Mutating a minibinder against a Chitinophagaceae redoxin domain-containing protein

The target is a redoxin domain-containing protein from Chitinophagaceae: MKKILFIIAGLLSSFMALQATPPGKLKIYLFLQSQCPCIYNHKETFGSLIKNYGDKVNFTAVFTDSKESNTAMQHLIHDLGWNLPYIKDNHHQLVQQLQPAVSTDCVLVDNRGNVLYKGAIDDGPMNMGTVKHFYLKDALEAYLHHLPIKISTAKGLGCFLQ

The starting minibinder is: SEEERERRKEEIKRELRRRFVEESKKRGLEPRIDKVEVLDPENLKGIGVLVFFKNGSRLYLMAKNMEEAVEIFKKIR

Here is the predicted structure of the unmutated complex.
């Protein structure tokens, strides 16, 4: 009876892992450092994406500085007025995998792990706060409508990753 | 001291505003800057800058030093 229970528990764990990855949901990773102020350039644009696409996209803020405290991460997310999960990228595993160039870079990933877009959220900083190109939003909407993504990368304004 | 640090910030703020205005004039634009604030990001060993534009928009930037801040500003349209 104990050996059968361990086999069943092992199979259930494997089966639960297969079912724990919801099919069809996209992922957006936003790379942050709590002391880098550049994300405030995108407060409204990214905040709107979280609000409007939360049912289709899993948003995650990824803090890359090894010195990040839970208090500093929470304080930044609270000051931005955002509601999303955030994590500390211990050992830079996601940084190494997704290769953001600077803080405020975002990465859009499909349900198979393919990178669909990587780079700046928008071009507002380069146009004195007037957004002319909604890079992340446009890539996301193109994918959702089964259209080709015209711009798959764009350079952002941010801090070097710690 | 806290007084020395605030005086240093004011010096940086004045020089950044001067350089940003000069750069705007070189590009054939009227100065578009209302004010500049210096932020104190203790953990990044650089300068944080908030630029208020006369049209009401804001630019937050982080630079290693004043020269890099000017180089970033040169790219703003």
């Amino acid at each position: 009876m104990k050996k059968i229970l361990f086999i069943i528990a092992g199979l259930l764990s494997s089966f639960m892992a297969l079912q724990a990855t919801p099919p069809g949901k996209l992922k957006i990773y936003l790379f942050l450092q709590s002391q880098c102020p550049c994300i405030y350039n995108h407060k409204e644009t990214f905040g709107s994406l979280i609000k409007n696409y939360g049912d289709k996209v899993n948003f995650t803020a990824v803090f890359t500085d090894s010195k990040e405290s839970n208090t500093a991460m929470q304080h930044l997310i609270h000051d931005l007025g955002w509601n999303l999960p955030y994590i500390k990228d211990n050992h830079h595993q996601l940084v190494q995998q997704l290769q953001p160039a600077v803080s405020t870079d975002c990465v859009l990933v499909d349900n198979r792990g393919n990178v669909l877009y990587k780079g700046a959220i928008d071009d507002g900083p380069m146009n004195m706060g007037t957004v002319k190109h909604f890079y992340l939003k446009d890539a996301l909407e193109a994918y959702l409508h089964h259209l080709p993504i015209k711009i798959s990368t764009a350079k952002g304004l941010g801090c070097f990753l710690q | 001291s806290e007084e020395e640090r605030e005086r240093r910030k004011e010096e940086i703020k004045r020089e950044l505003r001067r350089r940003f205005v000069e750069e705007s004039k070189k590009r054939g634009l009227e100065p578009r800057i209302d004010k500049v604030e210096v932020l104190d990001p203790e953990n990044l060993k650089g300068i944080g800058v908030l630029v208020f534009f006369k049209n009401g928009s804001r630019l937050y930037l982080m630079a290693k030093n004043m020269e890099e801040a000017v180089e970033i500003f040169k790219k703003i349209r």

All structures and binding outcomes here are computational predictions, and none has been measured.

What happens when the binder's C-terminal residue is mutated, R77→S? Predicted affinity falls sharply, so the starting sequence remains the working design. R77 makes a backbone-to-backbone hydrogen bond with target M126 and also hydrogen-bonds to target N127, whereas the mutant cannot be placed reliably on the target. Serine has the same backbone groups, which suggests that the long arginine side chain matters too.

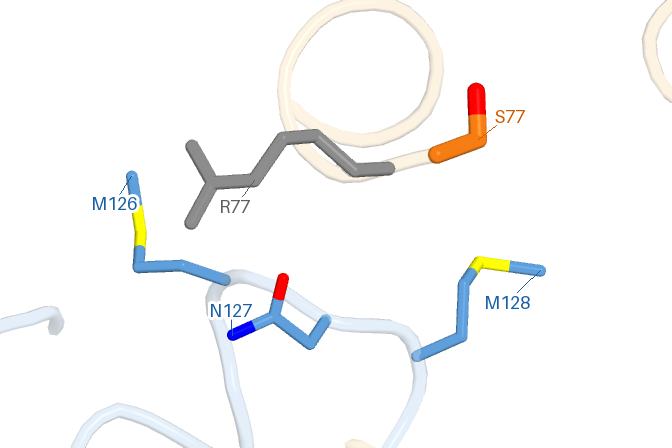
R77→S is shown with the old side chain in gray, the new one in orange, and target M126, N127 and M128 in blue. Here and below, any dashes link polar atoms that lie close in one sampled model; the description keeps to bonds found in a majority of the models.

How does the neighbouring loop mutation, I76→R, fare? It is far inferior by the score and is dropped. Binder I76 rests against target M126 and M128, and with arginine there is no dependable model of the complex. A charged group is probably a poor partner for these nonpolar methionines.

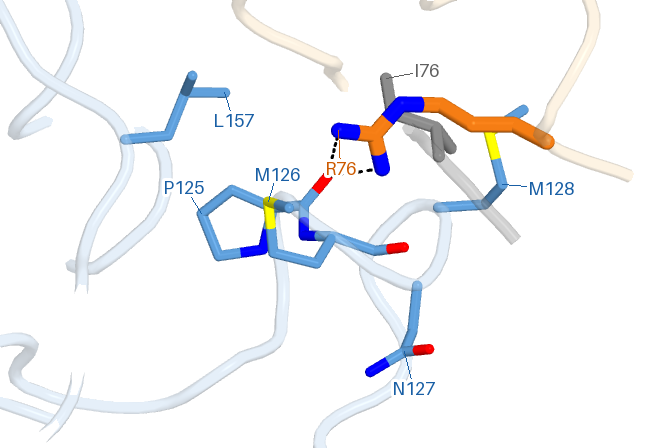
I76→R is shown with target P125, M126, N127, M128 and L157.

What does N43→D do in a binder loop? Predicted affinity rises, and this mutant becomes the working design. Asparagine and aspartate both only graze target Q35, while elsewhere the hydrogen bond from binder R77 to target N127 is lost. The mutation adds a negative charge with little change in shape, but the contacts do not explain the gain.

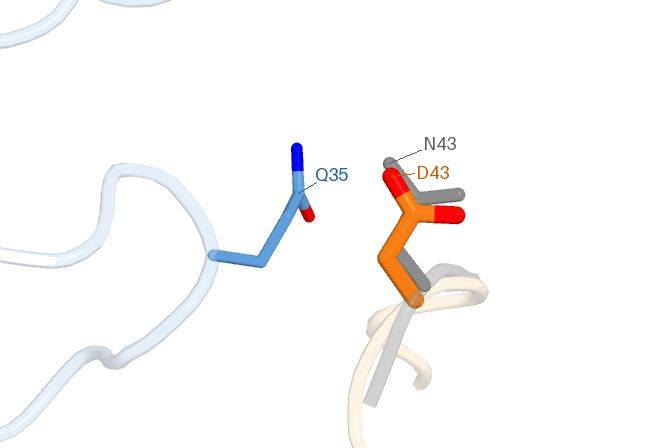
N43→D is shown with target Q35.

What follows from K75→G in the binder's second helix? Predicted affinity falls steeply, and lysine stays. Binder K75 only brushes target M126, yet the mutant has no well-defined binding position. Glycine tends to destabilize helices, so it may loosen the segment that presents binder I76 and R77 to the target.

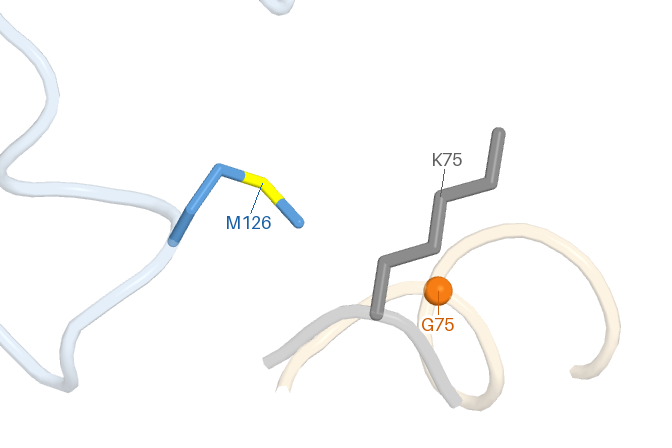
K75→G is laid onto the earlier design's pose, beside target M126.

How does L59→K, in the binder's third strand, compare with the working design? By the score it is much inferior, so leucine is kept. Binder L59 lies against the ring of target P125, and the mutant's placement is uncertain. Lysine would likely bring a charge into a nonpolar contact, where shedding its surrounding water is costly.

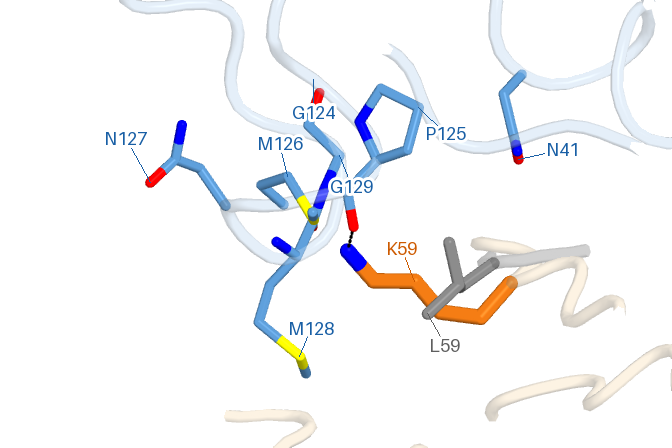
L59→K is shown with target N41 and the stretch from G124 to G129.

Further along that strand, what is the effect of M62→S? There is a large fall in predicted affinity, and the mutation is discarded. Binder M62 reaches target P37 and C159, but no trustworthy arrangement emerges with serine. A short polar side chain presumably cannot fill the space that methionine occupies.

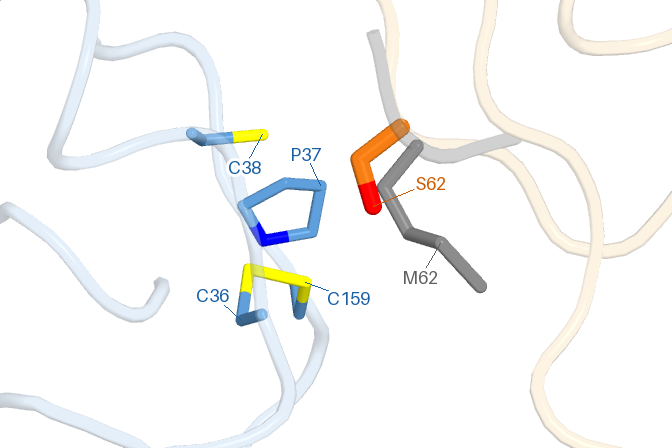
M62→S is overlaid on the earlier design's pose, with target C36, P37, C38 and C159.

What comes of reversing a charge in a binder loop with K64→E? Predicted affinity falls a long way, leaving the working design unchanged. Neither lysine nor glutamate keeps a steady contact with the target in this comparison, so direct contacts offer no explanation. Longer-range electrostatics or a change in the loop's shape may be involved.

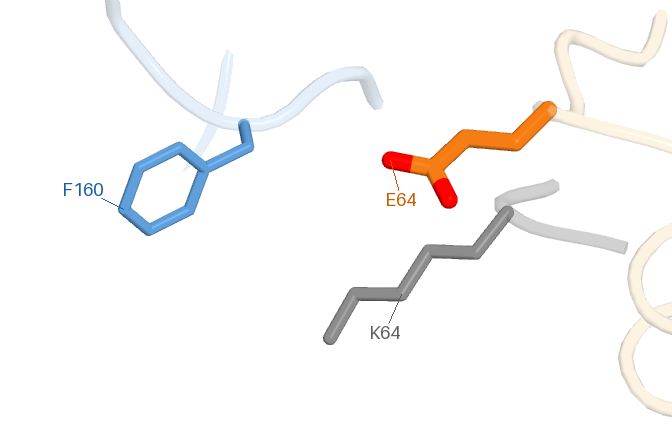
K64→E is shown with target F160.

Where does R58→Q, in the third strand, leave the binder? The mutant is far inferior by the score and is set aside. Binder R58 has only marginal contact with target N41, yet with glutamine the complex is not modelled with confidence. So light a contact hardly accounts for the loss, and arginine's charge or its role in the binder's fold may matter more.

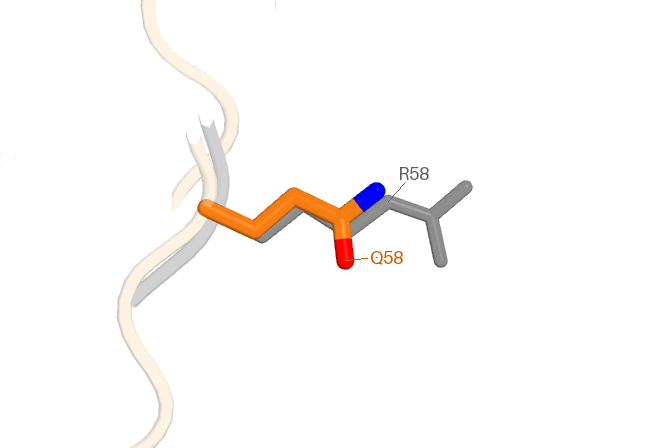
R58→Q is shown with no target residue near enough to be drawn.

What happens with the binder loop mutation E42→R? Predicted affinity falls, and glutamate is retained. Neither residue touches the target consistently, but in the mutant binder R32 loses its packing against target M128. The effect therefore seems indirect, perhaps a shift in how the binder sits.

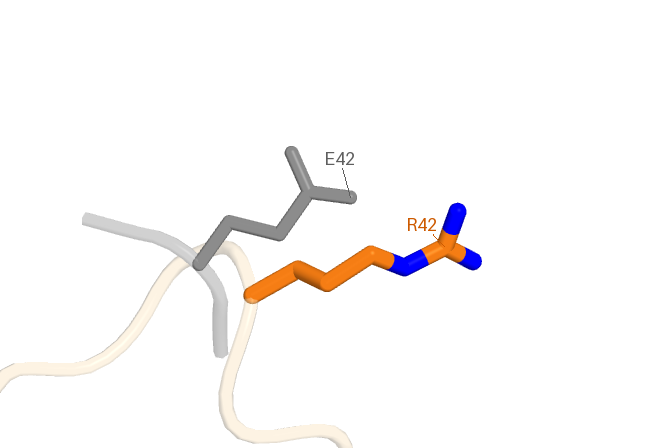
E42→R is shown with the old binder laid onto the new pose and no target residue within drawing range.

How does the binder respond to a shorter loop side chain, L44→V? Its predicted affinity falls sharply, so the mutation is not kept. Binder L44 packs against target Q35 in the starting design but only skims it in the working design, and the valine mutant has no reliable placement. Valine branches closer to the backbone and may alter the loop, though the contact alone does not explain the result.

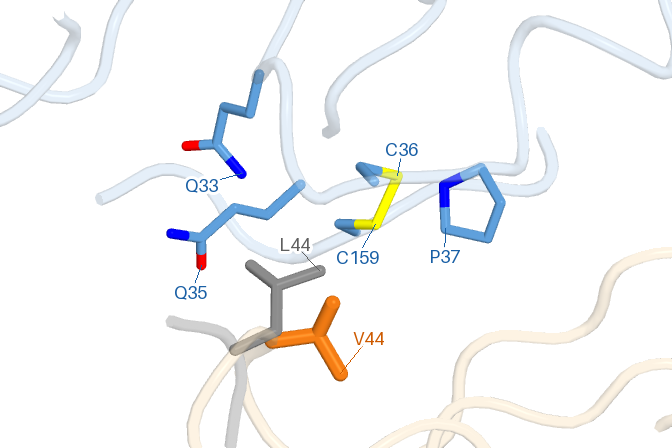
L44→V is shown with target Q33, Q35, C36, P37 and C159.

What does adding a hydroxyl through F53→Y do in the binder's second strand? The mutant is inferior by the score, and the working design stands. Both rings pack against target M128, so the contact itself survives. The hydroxyl may add unwelcome bulk or polarity to a nonpolar site.

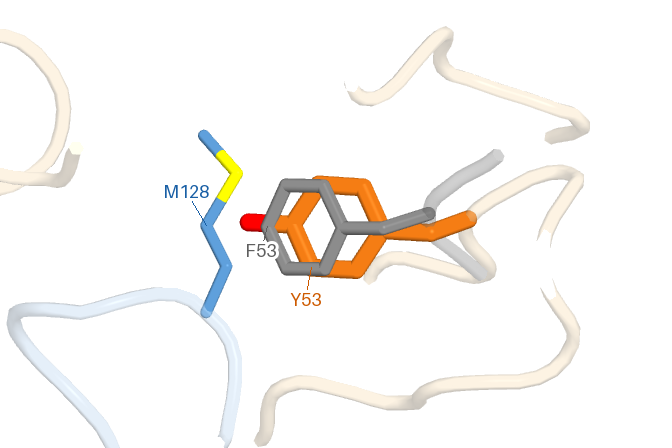
F53→Y is shown with target M128.

Back in the binder loop, how does L44→T turn out? Predicted affinity falls heavily, and leucine again stays. Its light touch on target Q35 gives way to an uncertain complex. Polar threonine and nonpolar valine both fare badly, which points to their shared short, β-branched shape more than to polarity.

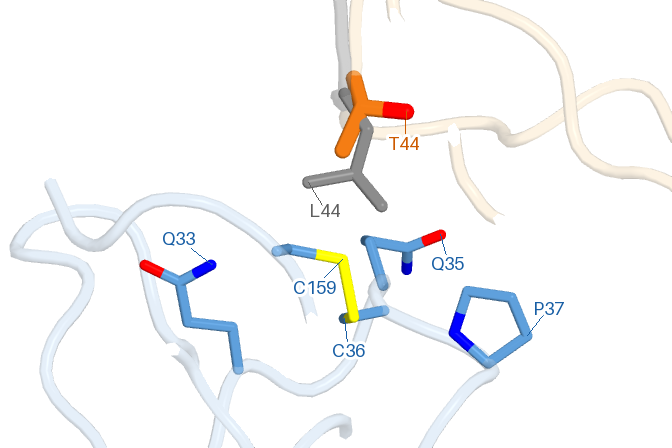
L44→T is laid onto the earlier design's pose, with target Q33, Q35, C36, P37 and C159.

What is the result of M62→I in the binder's third strand? It is greatly inferior by the score and is not carried forward. Methionine nestles against target P37 and C159, while isoleucine yields no convincing binding arrangement. Taken with the serine mutant, this suggests that being nonpolar is not enough and that methionine's reach and flexibility count.

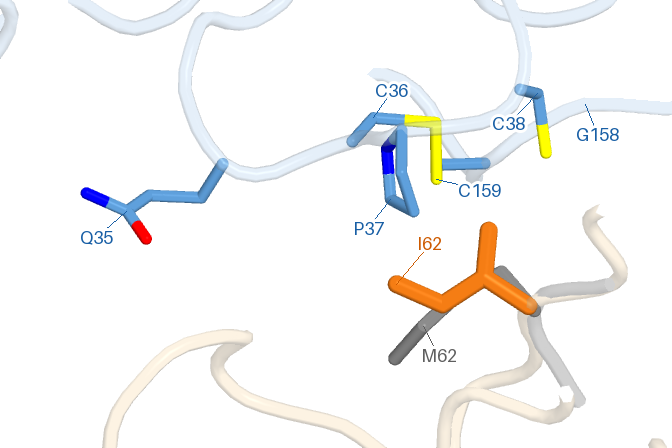
M62→I is shown with target Q35, C36, P37, C38, G158 and C159.

How does F53→L in the second strand affect the binder? Predicted affinity rises strongly, and the mutation joins N43→D in the working design. Leucine keeps the contact with target M128, and binder L29, I33 and L59 now pack against that methionine as well. Meanwhile, binder S57 loses its hydrogen bond to the backbone of target M128, and binder Y60 no longer packs against target N41. The smaller side chain plausibly lets M128 settle into a fuller nonpolar pocket, outweighing those losses. That reading also fits the poorer result with the bulkier tyrosine.

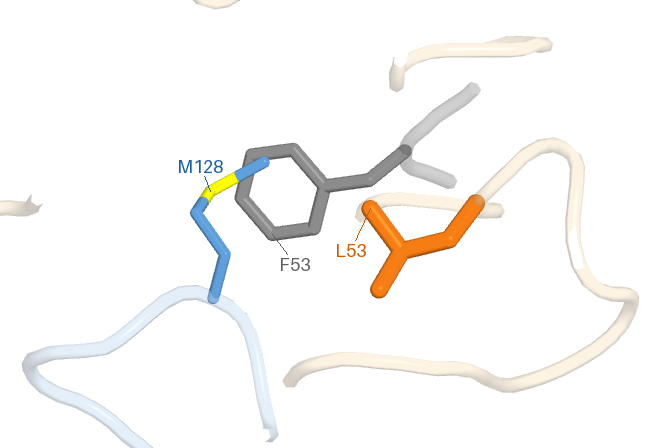
F53→L is shown with target M128.

What does I72→K bring to the binder's second helix? It brings a steep fall in predicted affinity, so isoleucine remains. In the working design, binder I72 sits against target M126 and L157, whereas the lysine mutant cannot be positioned with any certainty. The likely cause is a charge placed against a hydrophobic surface.

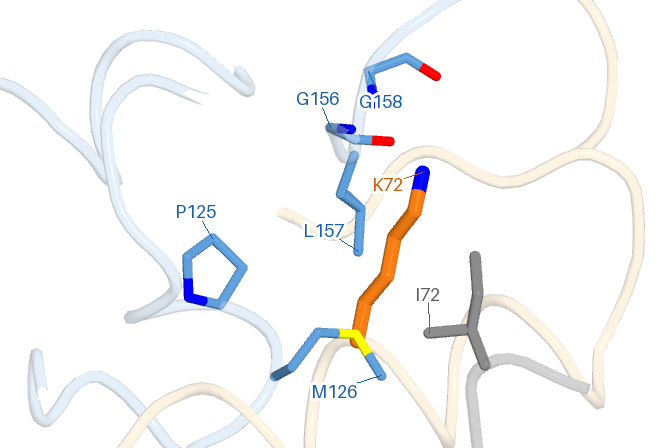
I72→K is overlaid on the earlier design's pose, with target P125, M126, G156, L157 and G158.

How does Y60→P in the binder's third strand fare? By the score it is far inferior, and tyrosine is kept. Binder Y60 leans on target P37 and Y40, and its backbone hydrogen-bonds to target N41. The mutant gives no credible model of the complex. Proline lacks both the aromatic ring and the backbone NH and fits poorly in strands, so it may disturb packing, hydrogen bonding and fold together.

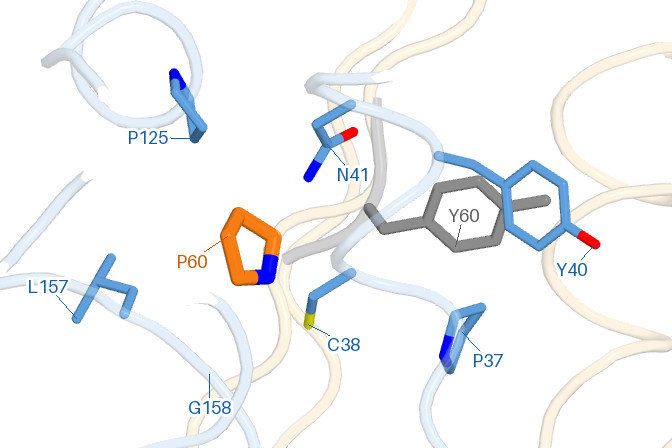
Y60→P is shown with target residues including P37, Y40 and N41.

The best design overall carries N43→D and F53→L, with a confidently modelled interface and a predicted affinity far above that of the start: SEEERERRKEEIKRELRRRFVEESKKRGLEPRIDKVEVLDPEDLKGIGVLVFLKNGSRLYLMAKNMEEAVEIFKKIR

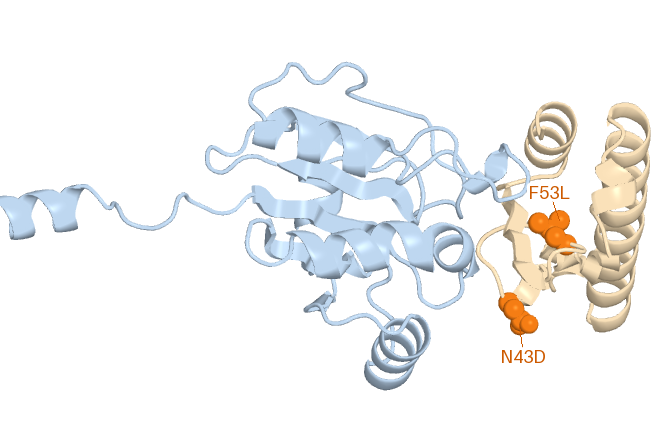
The whole final complex is shown with the target in pale blue, the binder in pale orange, and the side chains that differ from the start as orange spheres.

Against this target, the predictions favor a nonpolar pocket around target M128, formed by binder L29, R32, I33, L53, L59 and I76. At binder position 53, leucine is preferred to phenylalanine, and phenylalanine to tyrosine. Aliphatic side chains at binder positions 59, 72 and 76 cover target P125, M126 and L157, and the positive residue tried at each greatly lowers predicted affinity.

They also favor keeping aromatic binder Y60 against target P37 and Y40, with its backbone bonded to target N41, and flexible binder M62, which in the final model meets target C38 and C159. Binder R77 hydrogen-bonds to target M126 and once again to N127, although it lies near the like charge of target K132. Binder K64 and K45 pack against target F160 and Q162 respectively, though K45 is not tested by mutation.

Where contacts are sparse, the predictions prefer binder E42, D43, L44, R58 and K75, so a residue that scarcely meets the target is not necessarily free to change. They argue against charges on the hydrophobic face, charge reversals at binder positions 42 and 64, short or β-branched side chains at 44 and 62, glycine at helix position 75 and proline at strand position 60.